Nanobody variants against a Flavobacterium nuclear transport factor 2 family protein

The target is a nuclear transport factor 2 family protein from Flavobacterium.

Target sequence: MTNVEQIQNFYASENFRNLKLVDVLFHEDVVIEWNSTIGFFKYNKEDVMKFSKELYENYVSSNVEIRTIFGEGNEVVVRYNYFASTIENPTEMILITQIMVIWEFRDGKIIKGYQCSHLG

Starting nanobody, numbered sequentially: QWQLVESGGGLVQAGGSLRLSCTASGFTYRPIGMAWYRQTAGNEREWVAFILFSSLINYAKSVKGRFTISRDNAKNTVYLQMNSLKPEDTAVYYCATVDVGENKRLRLHWGQGTPVTVSS

A model of the two together, with the target as the first chain:
Amino acid sequence: MTNVEQIQNFYASENFRNLKLVDVLFHEDVVIEWNSTIGFFKYNKEDVMKFSKELYENYVSSNVEIRTIFGEGNEVVVRYNYFASTIENPTEMILITQIMVIWEFRDGKIIKGYQCSHLG
Amino acid sequence: QWQLVESGGGLVQAGGSLRLSCTASGFTYRPIGMAWYRQTAGNEREWVAFILFSSLINYAKSVKGRFTISRDNAKNTVYLQMNSLKPEDTAVYYCATVDVGENKRLRLHWGQGTPVTVSS
């Protein structure tokens, strides 16, 4: 399975809301640098696992709309929209964030991420 | 409709402590993230600290180790414990939330600010 196919399958499934899939896909030494509307974050594996759990607990469902995806060497570039429904209003999908990210692979796992996002 | 109510600002001597709080009310959805910013005269607002969900925390370099952000989701309240205060921490401190706006998109919402003065 190519790196692009792994990323496509990740987003087509439960994405970050799937703790088991996140644990497998992300390298133990992963570092993600995230520039967001509200701040800069630098996440290690423990942080990614916390994020996965929090995302599952705070949203009932999600849908990822991939706008751009391609691979070059060990990197996959993705531009996508993240939609979710909340526990408070589970029948209403809202645009949570729009993301552009570069995922770097090593040994079949994500070792580095460069993420920019802005609110919907 | 919605409201952010800040408290805890004031005058304190260098080396002292203050605890700021900000309570969110009237929002349709629980705020996804809550942050503190500060602004000195003639400058743009500066990010200080952010908490995403309940446990994903980051600080500006200038306050790391001295300031602690925490959140009580049941009360929709964010806190900023400010220790070892310095004169350069003198600013108007603003609470901010990430929440769903009227058009079902996430928006950044601001409080009115609470002034903090640290005397030498």

All structures and outcomes here are computed predictions, and none comes from an experiment.

Variant 1. The first substitution is Arg30 to Asn in the nanobody's CDR1, where the arginine hydrogen bonds to target Asn58. The variant ranks worse than the starting design, which remains the parent. It has no reliably modelled binding pose, but a reasonable guess is that asparagine is too short to reach the arginine's partner.

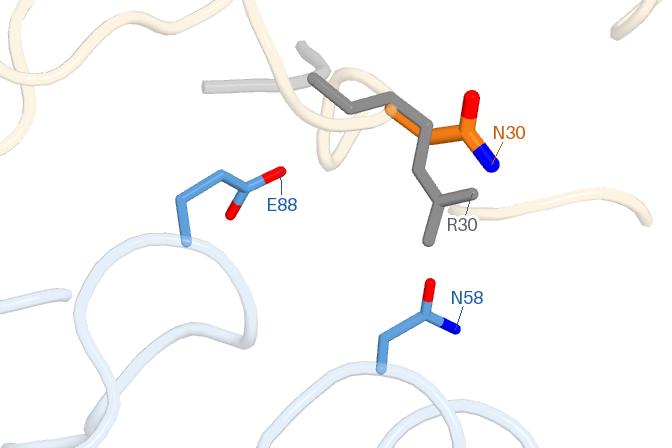
Arg30 to Asn, with the old side chain in gray, the new one in orange and target Asn58 and Glu88 in blue. The close-ups each come from a single predicted structure, whose polar contacts are dashed; the text goes by what most predictions agree on, which may be fewer bonds.

Variant 2. Leu52 to Phe in CDR2 comes with Leu106 to Tyr in CDR3. Leu52 rests against target Trp34 and Phe51, and Leu106 against target Ile96 and Leu119. The pair is predicted to be damaging. The complex is too uncertain to read contacts from. Both substitutions add bulk, so crowding is plausible, but neither can be blamed individually.

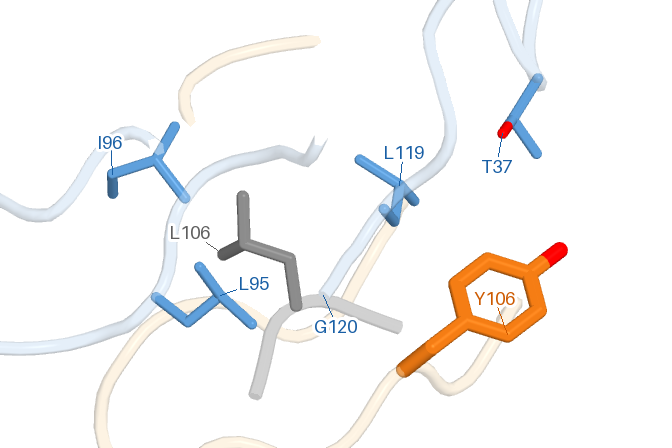
Leu106 to Tyr, overlaid on the parent's pose, with target Thr37, Leu95, Ile96, Leu119 and Gly120.

Variant 3. Phe53 to His and Leu56 to Phe both alter CDR2. Phe53 touches target Phe51, Glu54, Leu55, Asn58 and Tyr59, while Leu56 touches target Tyr43, Lys50 and Phe51. The variant ranks about level with the parent and is not kept. His53 retains only target Glu54 and Asn58, whereas Phe56 spreads across target Trp34, Tyr43, Asp47, Phe51 and Glu54. A gain at one position may offset a loss at the other.

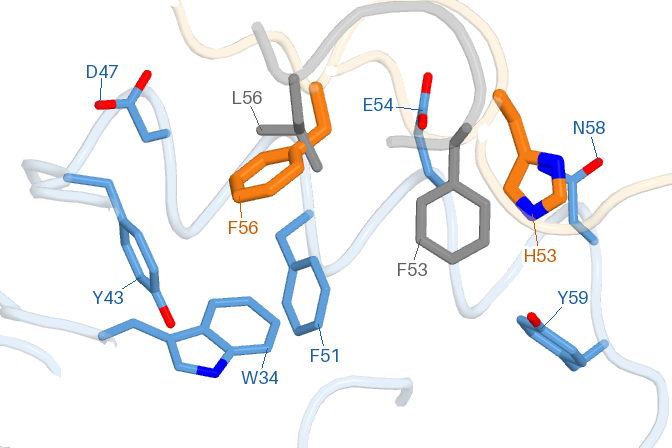
Leu56 to Phe and Phe53 to His, with target Trp34, Tyr43, Asp47, Phe51, Glu54, Asn58 and Tyr59.

Variant 4. Leu52 to Met changes the side chain lying against target Trp34 and Phe51. This nanobody is predicted to bind more weakly. No dependable pose emerges, so contacts cannot explain the result. Methionine is still hydrophobic, but its more flexible chain may be costlier to hold in place.

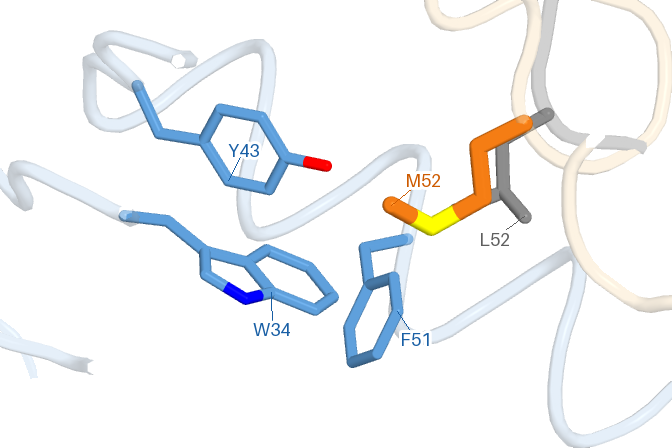
Leu52 to Met, with target Trp34, Tyr43 and Phe51.

Variant 5. Leu106 to Ala shortens the CDR3 residue that meets target strand residues Ile96 and Leu119. It ranks far better and becomes the parent. Ala106 still touches both, and its backbone now hydrogen bonds to the backbones of target Leu95 and Gly120. Binder Lys104 also pairs with the backbone of target Leu95, binder Val100 reaches target Ile94, and binder Asn58 bonds to the backbone of target Phe40. The small side chain probably lets CDR3 come close enough to pair with the target strand.

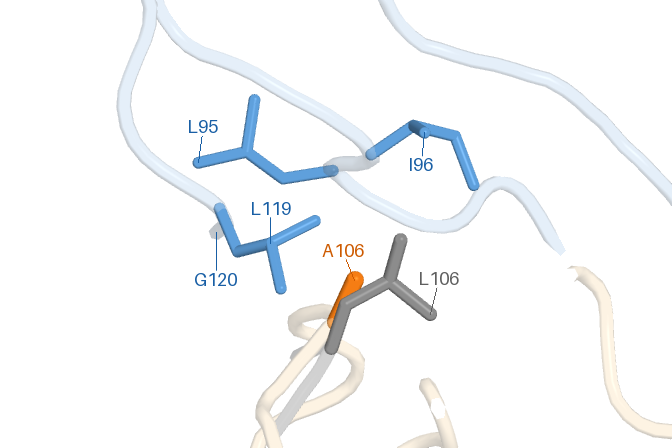
Leu106 to Ala, with target Leu95, Ile96, Leu119 and Gly120.

Variant 6. Phe50 to Arg in CDR2 is combined with Val100 to Thr in CDR3. Phe50 sits against target Ile38 and Phe41, and Val100 against target Ile94. The combination ranks worse. Both new residues keep those contacts and Arg50 adds a hydrogen bond to target Tyr43, but binder Tyr29 loses target Asn89, Glu92 and Ile94. Putting polar groups on hydrophobic surfaces likely costs more than the new bond repays, though either substitution could be responsible.

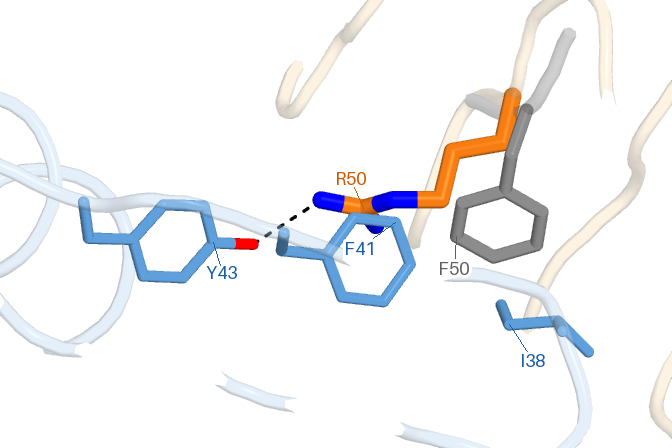
Phe50 to Arg, with target Ile38, Phe41 and Tyr43.

Variant 7. Lys104 to Arg replaces the CDR3 residue that forms a salt bridge with target Glu92 and a backbone hydrogen bond with target Leu95. The substitution is predicted to be tolerated, without a gain, so the parent stays. Arg104 makes the same interactions, suggesting that either positive side chain can serve here.

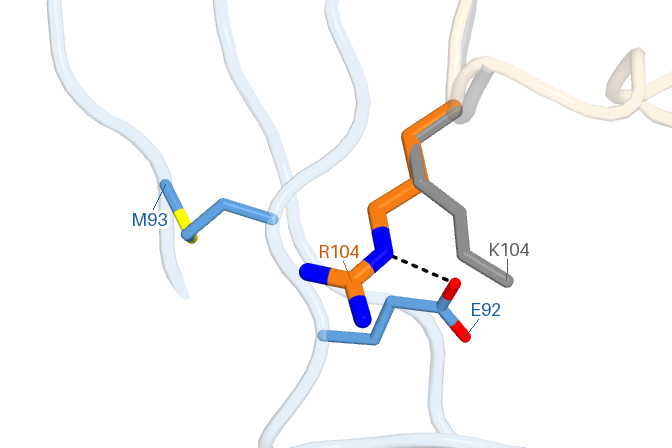
Lys104 to Arg, with target Glu92 and Met93.

Variant 8. Leu52 to His puts a polar ring where the parent's leucine touches target Phe51. The ranking is essentially unchanged, and leucine stays. His52 trades that packing for a hydrogen bond to target Glu54, while binder Phe53 loses target Leu55 and binder Tyr29 loses target Ile94. The polar gain seems to balance the lost hydrophobic contact.

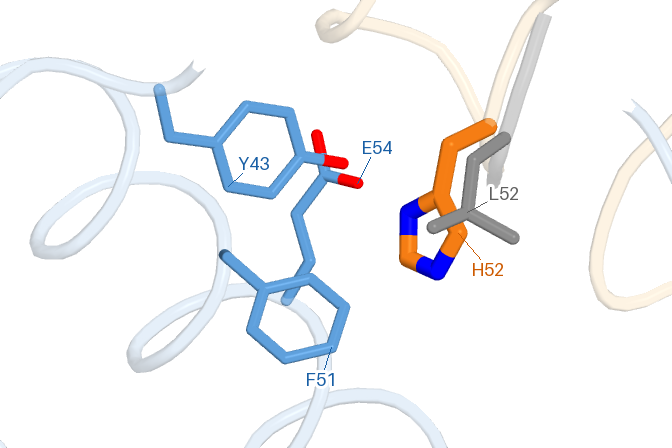
Leu52 to His, with target Tyr43, Phe51 and Glu54.

Variant 9. Ile32 to Val trims a CDR1 residue that only grazes target Tyr59 and Ile96. It ranks alongside the parent and is not carried forward. Val32 still brushes target Tyr59, and so marginal a contact probably has little to lose from one missing carbon.

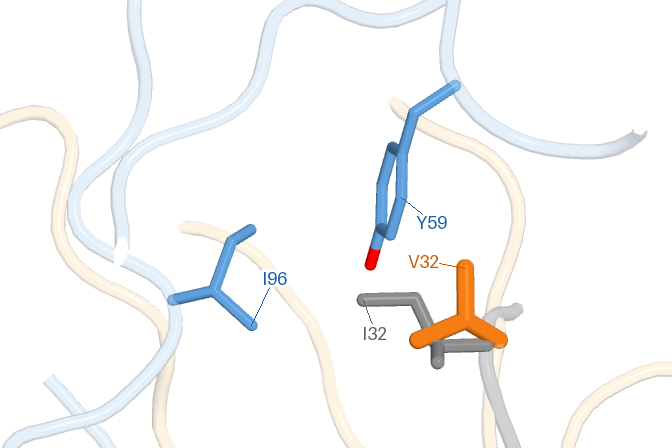
Ile32 to Val, with target Tyr59 and Ile96.

Variant 10. Ser54 to Asn lengthens a CDR2 residue that hydrogen bonds to Glu54 on the target helix. The change is predicted to be neutral, and serine is retained. Binder Asn54 makes only slight contact with the glutamate, while binder Ile32 settles against target Tyr59. Either the lost bond matters little or the added packing may compensate.

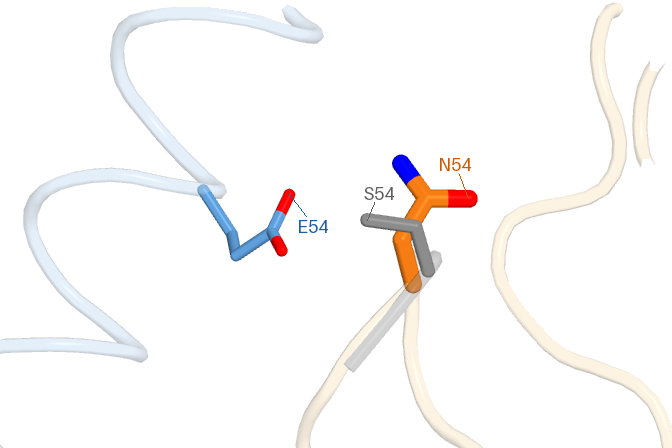
Ser54 to Asn, with target Glu54.

Variant 11. Leu52 to Phe now appears alone, replacing the leucine against target Phe51 in a parent that carries Ala106. The variant is predicted to bind more tightly and becomes the parent. Phe52 covers target helix residues Phe51, Glu54 and Leu55, and framework Trp47 gains target Ile38 and Phe40. Binder Tyr29 gives up target Asn89, Glu92 and Ile94 for Glu88. The nonpolar ring likely fills the space beside the helix better. This points to Tyr106 as the problem in variant 2, although the backgrounds differ.

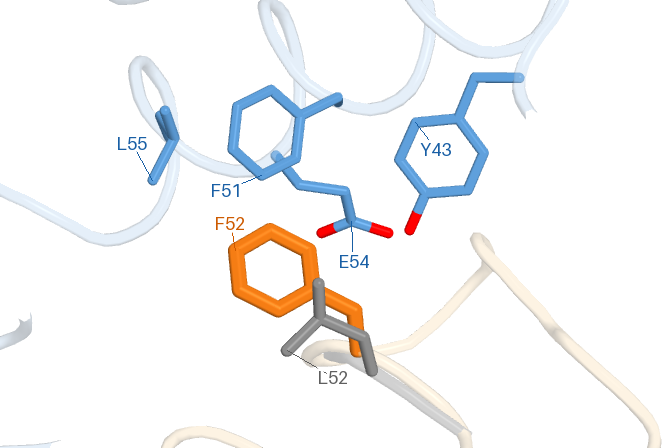
Leu52 to Phe, with target Tyr43, Phe51, Glu54 and Leu55.

Variant 12. Ser54 to Thr and Asn58 to Ser come together in CDR2. Ser54 hydrogen bonds to target Glu54, while binder Asn58 touches target Phe41 and Tyr43 and hydrogen bonds to the latter. The pair is predicted to be advantageous, and both are carried forward. Thr54 preserves the bonding to the glutamate, and Ser58 touches only target Phe41. Since contacts are lost overall, they do not explain the improvement.

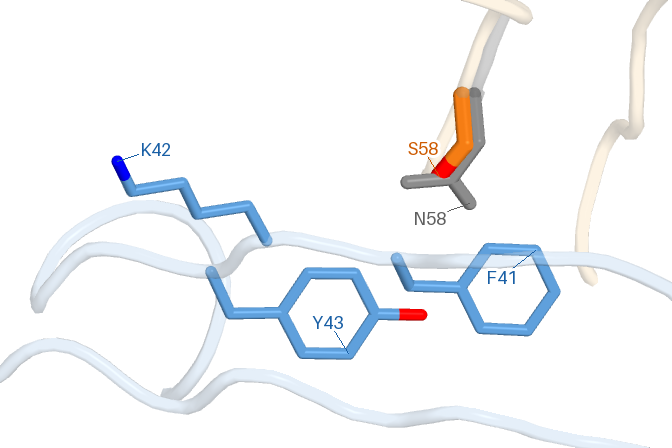
Binder Asn58 to Ser, with target Phe41, Lys42 and Tyr43.

Variant 13. Ser58 to Asn is paired with Lys104 to Arg. Ser58 lies against target Phe41, and Lys104 engages target Glu92 and the backbone of target Leu95. This variant ranks worse than the parent. Binder Asn58 recovers its packing and hydrogen bond with target Tyr43, and Arg104 reproduces the lysine's contacts. Nothing there accounts for the drop, though arginine's neutrality in variant 7 casts suspicion on position 58.

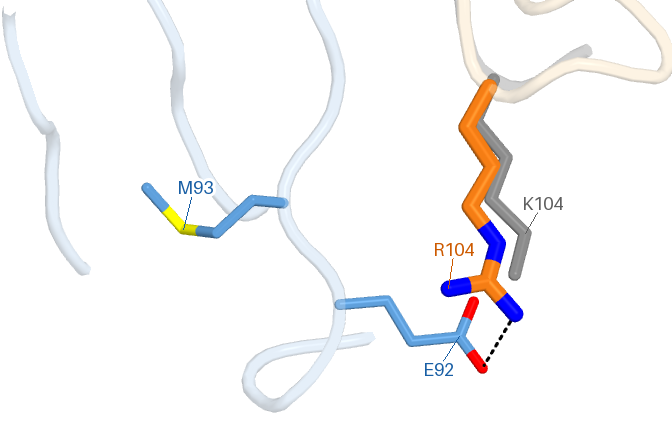
Lys104 to Arg, with target Glu92 and Met93.

Variant 14. Ser58 to Asn is made on its own, again at the contact with target Phe41. Weaker binding is predicted, so serine stays. The asparagine touches the same phenylalanine, this time without bonding to target Tyr43. Serine is thus preferred in this parent and probably contributes to the gain in variant 12, for reasons the contacts leave unclear.

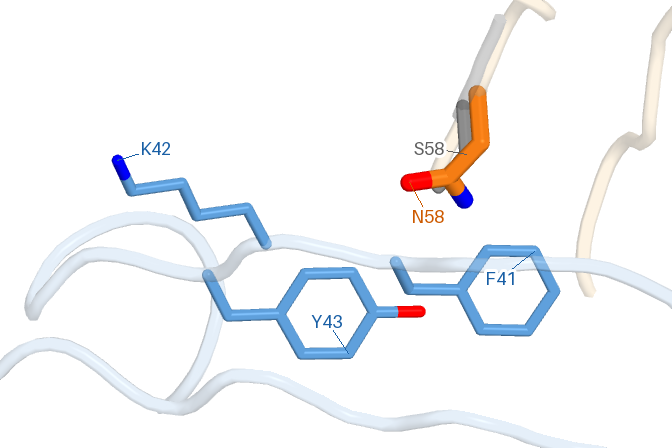
Ser58 to Asn, with target Phe41, Lys42 and Tyr43.

Variant 15. Ala106 to Met extends the residue that touches target Ile96 and pairs with the backbones of target Leu95 and Gly120. The substitution is predicted to be severely damaging. Met106 reaches target Ile96 and Leu119, but its backbone hydrogen bonds disappear, and binder Lys104 and Arg105 both lose their contact with target Leu95. Like the original leucine, a long side chain appears to prop CDR3 away from the strand.

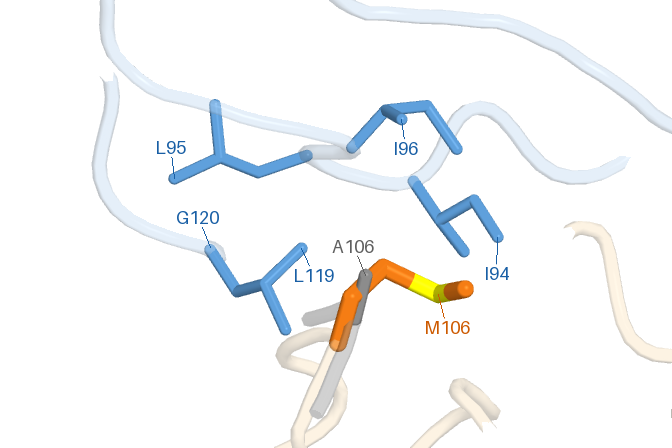
Ala106 to Met, with target Ile94, Leu95, Ile96, Leu119 and Gly120.

Variant 16. Tyr29 to Phe in CDR1 accompanies Arg107 to Gln in CDR3. Tyr29 leans on target Glu88, and Arg107 just skims target Leu119. The result ranks worse. Phe29 has no consistent target contact, Gln107 stays peripheral, and binder Arg30 loses its hydrogen bond to target Asn58 while gaining packing against target Glu88. The tyrosine hydroxyl may help position CDR1, or the lost positive charge may matter near acidic target residues. This variant cannot separate the two.

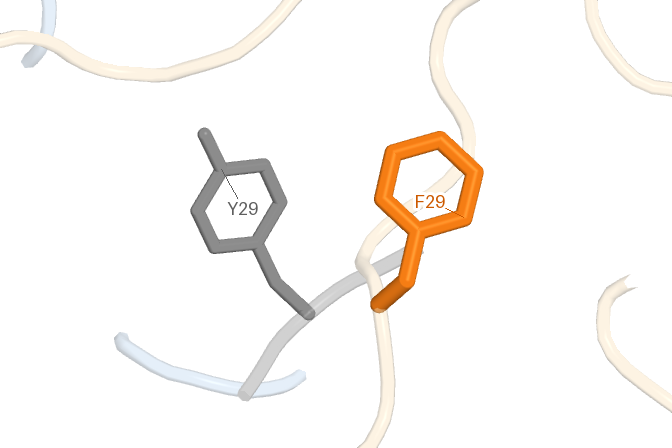
Tyr29 to Phe, with the parent overlaid on the variant's pose.

Variant 17. Arg30 to Lys is combined with Arg105 to Gly. Arg30 hydrogen bonds to target Asn58 and Glu88, while Arg105 in CDR3 lies against target Leu95 and Gly120. The nanobody is predicted to bind far more weakly. Lys30 hardly reaches the arginine's partners, Gly105 makes no lasting contact, and the binder shifts, taking its Trp47 off target Phe40 and Phe41. Lysine's shorter reach and glycine's flexibility could each contribute.

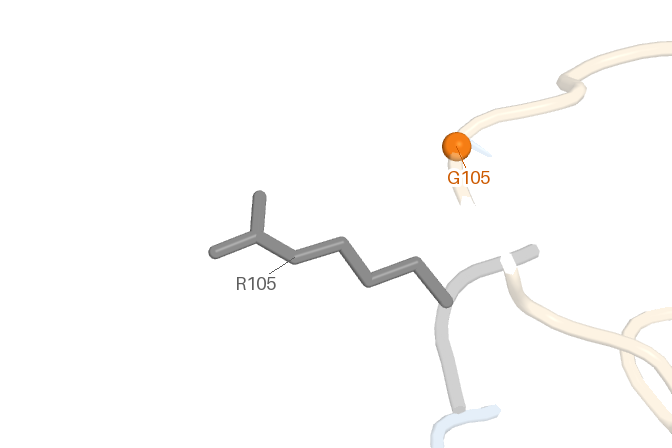
Arg105 to Gly, with the parent overlaid on the variant's pose.

Variant 18. Phe52 to Tyr adds a hydroxyl to the ring that covers target Phe51, Glu54 and Leu55. It ranks far worse. Tyr52 keeps only target Phe51, binder Arg30 loses its bond to target Asn58, and binder Trp47 leaves target Phe41. Since the smaller polar histidine is tolerated in an earlier parent, the likely trouble is a lack of room for the hydroxyl more than polarity alone.

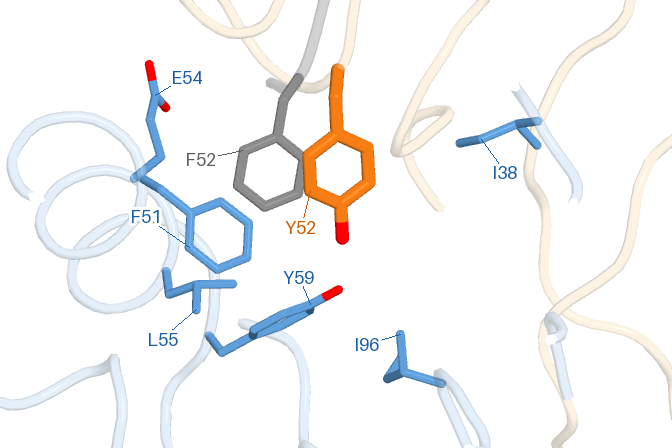
Phe52 to Tyr, with target Ile38, Phe51, Glu54, Leu55, Tyr59 and Ile96.

Variant 19. Ser58 to Asn is joined by Asp99 to Asn in CDR3. Ser58 touches target Phe41, while Asp99 has no stable contact with the target. The pair ranks better and becomes the parent. Binder Asn58 hydrogen bonds to target Tyr43, and Asn99 still has no regular partner. Binder Tyr29 gains target Thr86 and a hydrogen bond to target Glu92, binder Lys104 gains target Ile94, and binder Leu108 loses target Leu119. Only Asn99 distinguishes this design from variant 14, so it earns the credit in this background. Removing a negative charge may ease the approach to the target's acidic loop or alter the shape of CDR3.

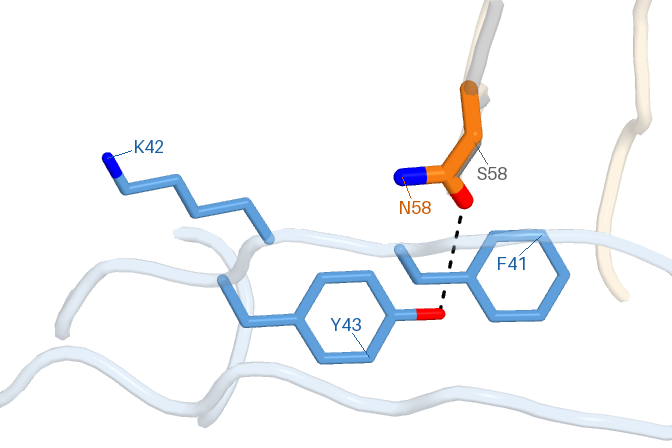
Ser58 to Asn, with target Phe41, Lys42 and Tyr43.

Variant 19 is the best design overall. It ranks far better than the start, has a confidently predicted interface, and carries Leu52 to Phe, Ser54 to Thr, Asp99 to Asn and Leu106 to Ala.

Final sequence: QWQLVESGGGLVQAGGSLRLSCTASGFTYRPIGMAWYRQTAGNEREWVAFIFFTSLINYAKSVKGRFTISRDNAKNTVYLQMNSLKPEDTAVYYCATVNVGENKRARLHWGQGTPVTVSS

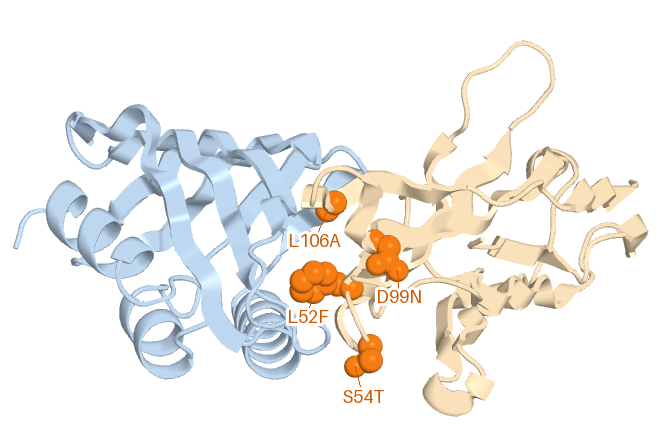
The final complex, with the target in pale blue, the nanobody in pale orange and side chains that differ from the start as orange spheres.

Against this target, the predictions most strongly favor a small residue at binder position 106. With alanine there, the backbones of binder residues 104 and 106 pair with target Leu95, and 106 also bonds to target Gly120. Leucine and methionine rank far below it. Nearby, either lysine or arginine at 104 can meet target Glu92, and neutral asparagine is preferred to aspartate at 99 despite making no steady contact.

In CDR2, the predictions favor phenylalanine at 52 against the target helix, with small hydroxyl residues at 54 and 55 bonding to target Glu54, although the bond from 54 appears dispensable. The best design also keeps hydrophobic Trp47 and Phe50 over target Ile38 and Phe41, Phe53 and Leu56 along the helix, and Val100 on target Ile94. At binder position 58, serine outranks asparagine in the direct comparison, and its combination with Asn99 is untested.

The predictions argue against bulk at 106, tyrosine or methionine at 52, and shortening Arg30 to asparagine. They also favor leaving binder Tyr29, Phe50, Val100, Arg105 and Arg107 alone, though that evidence comes only from paired substitutions.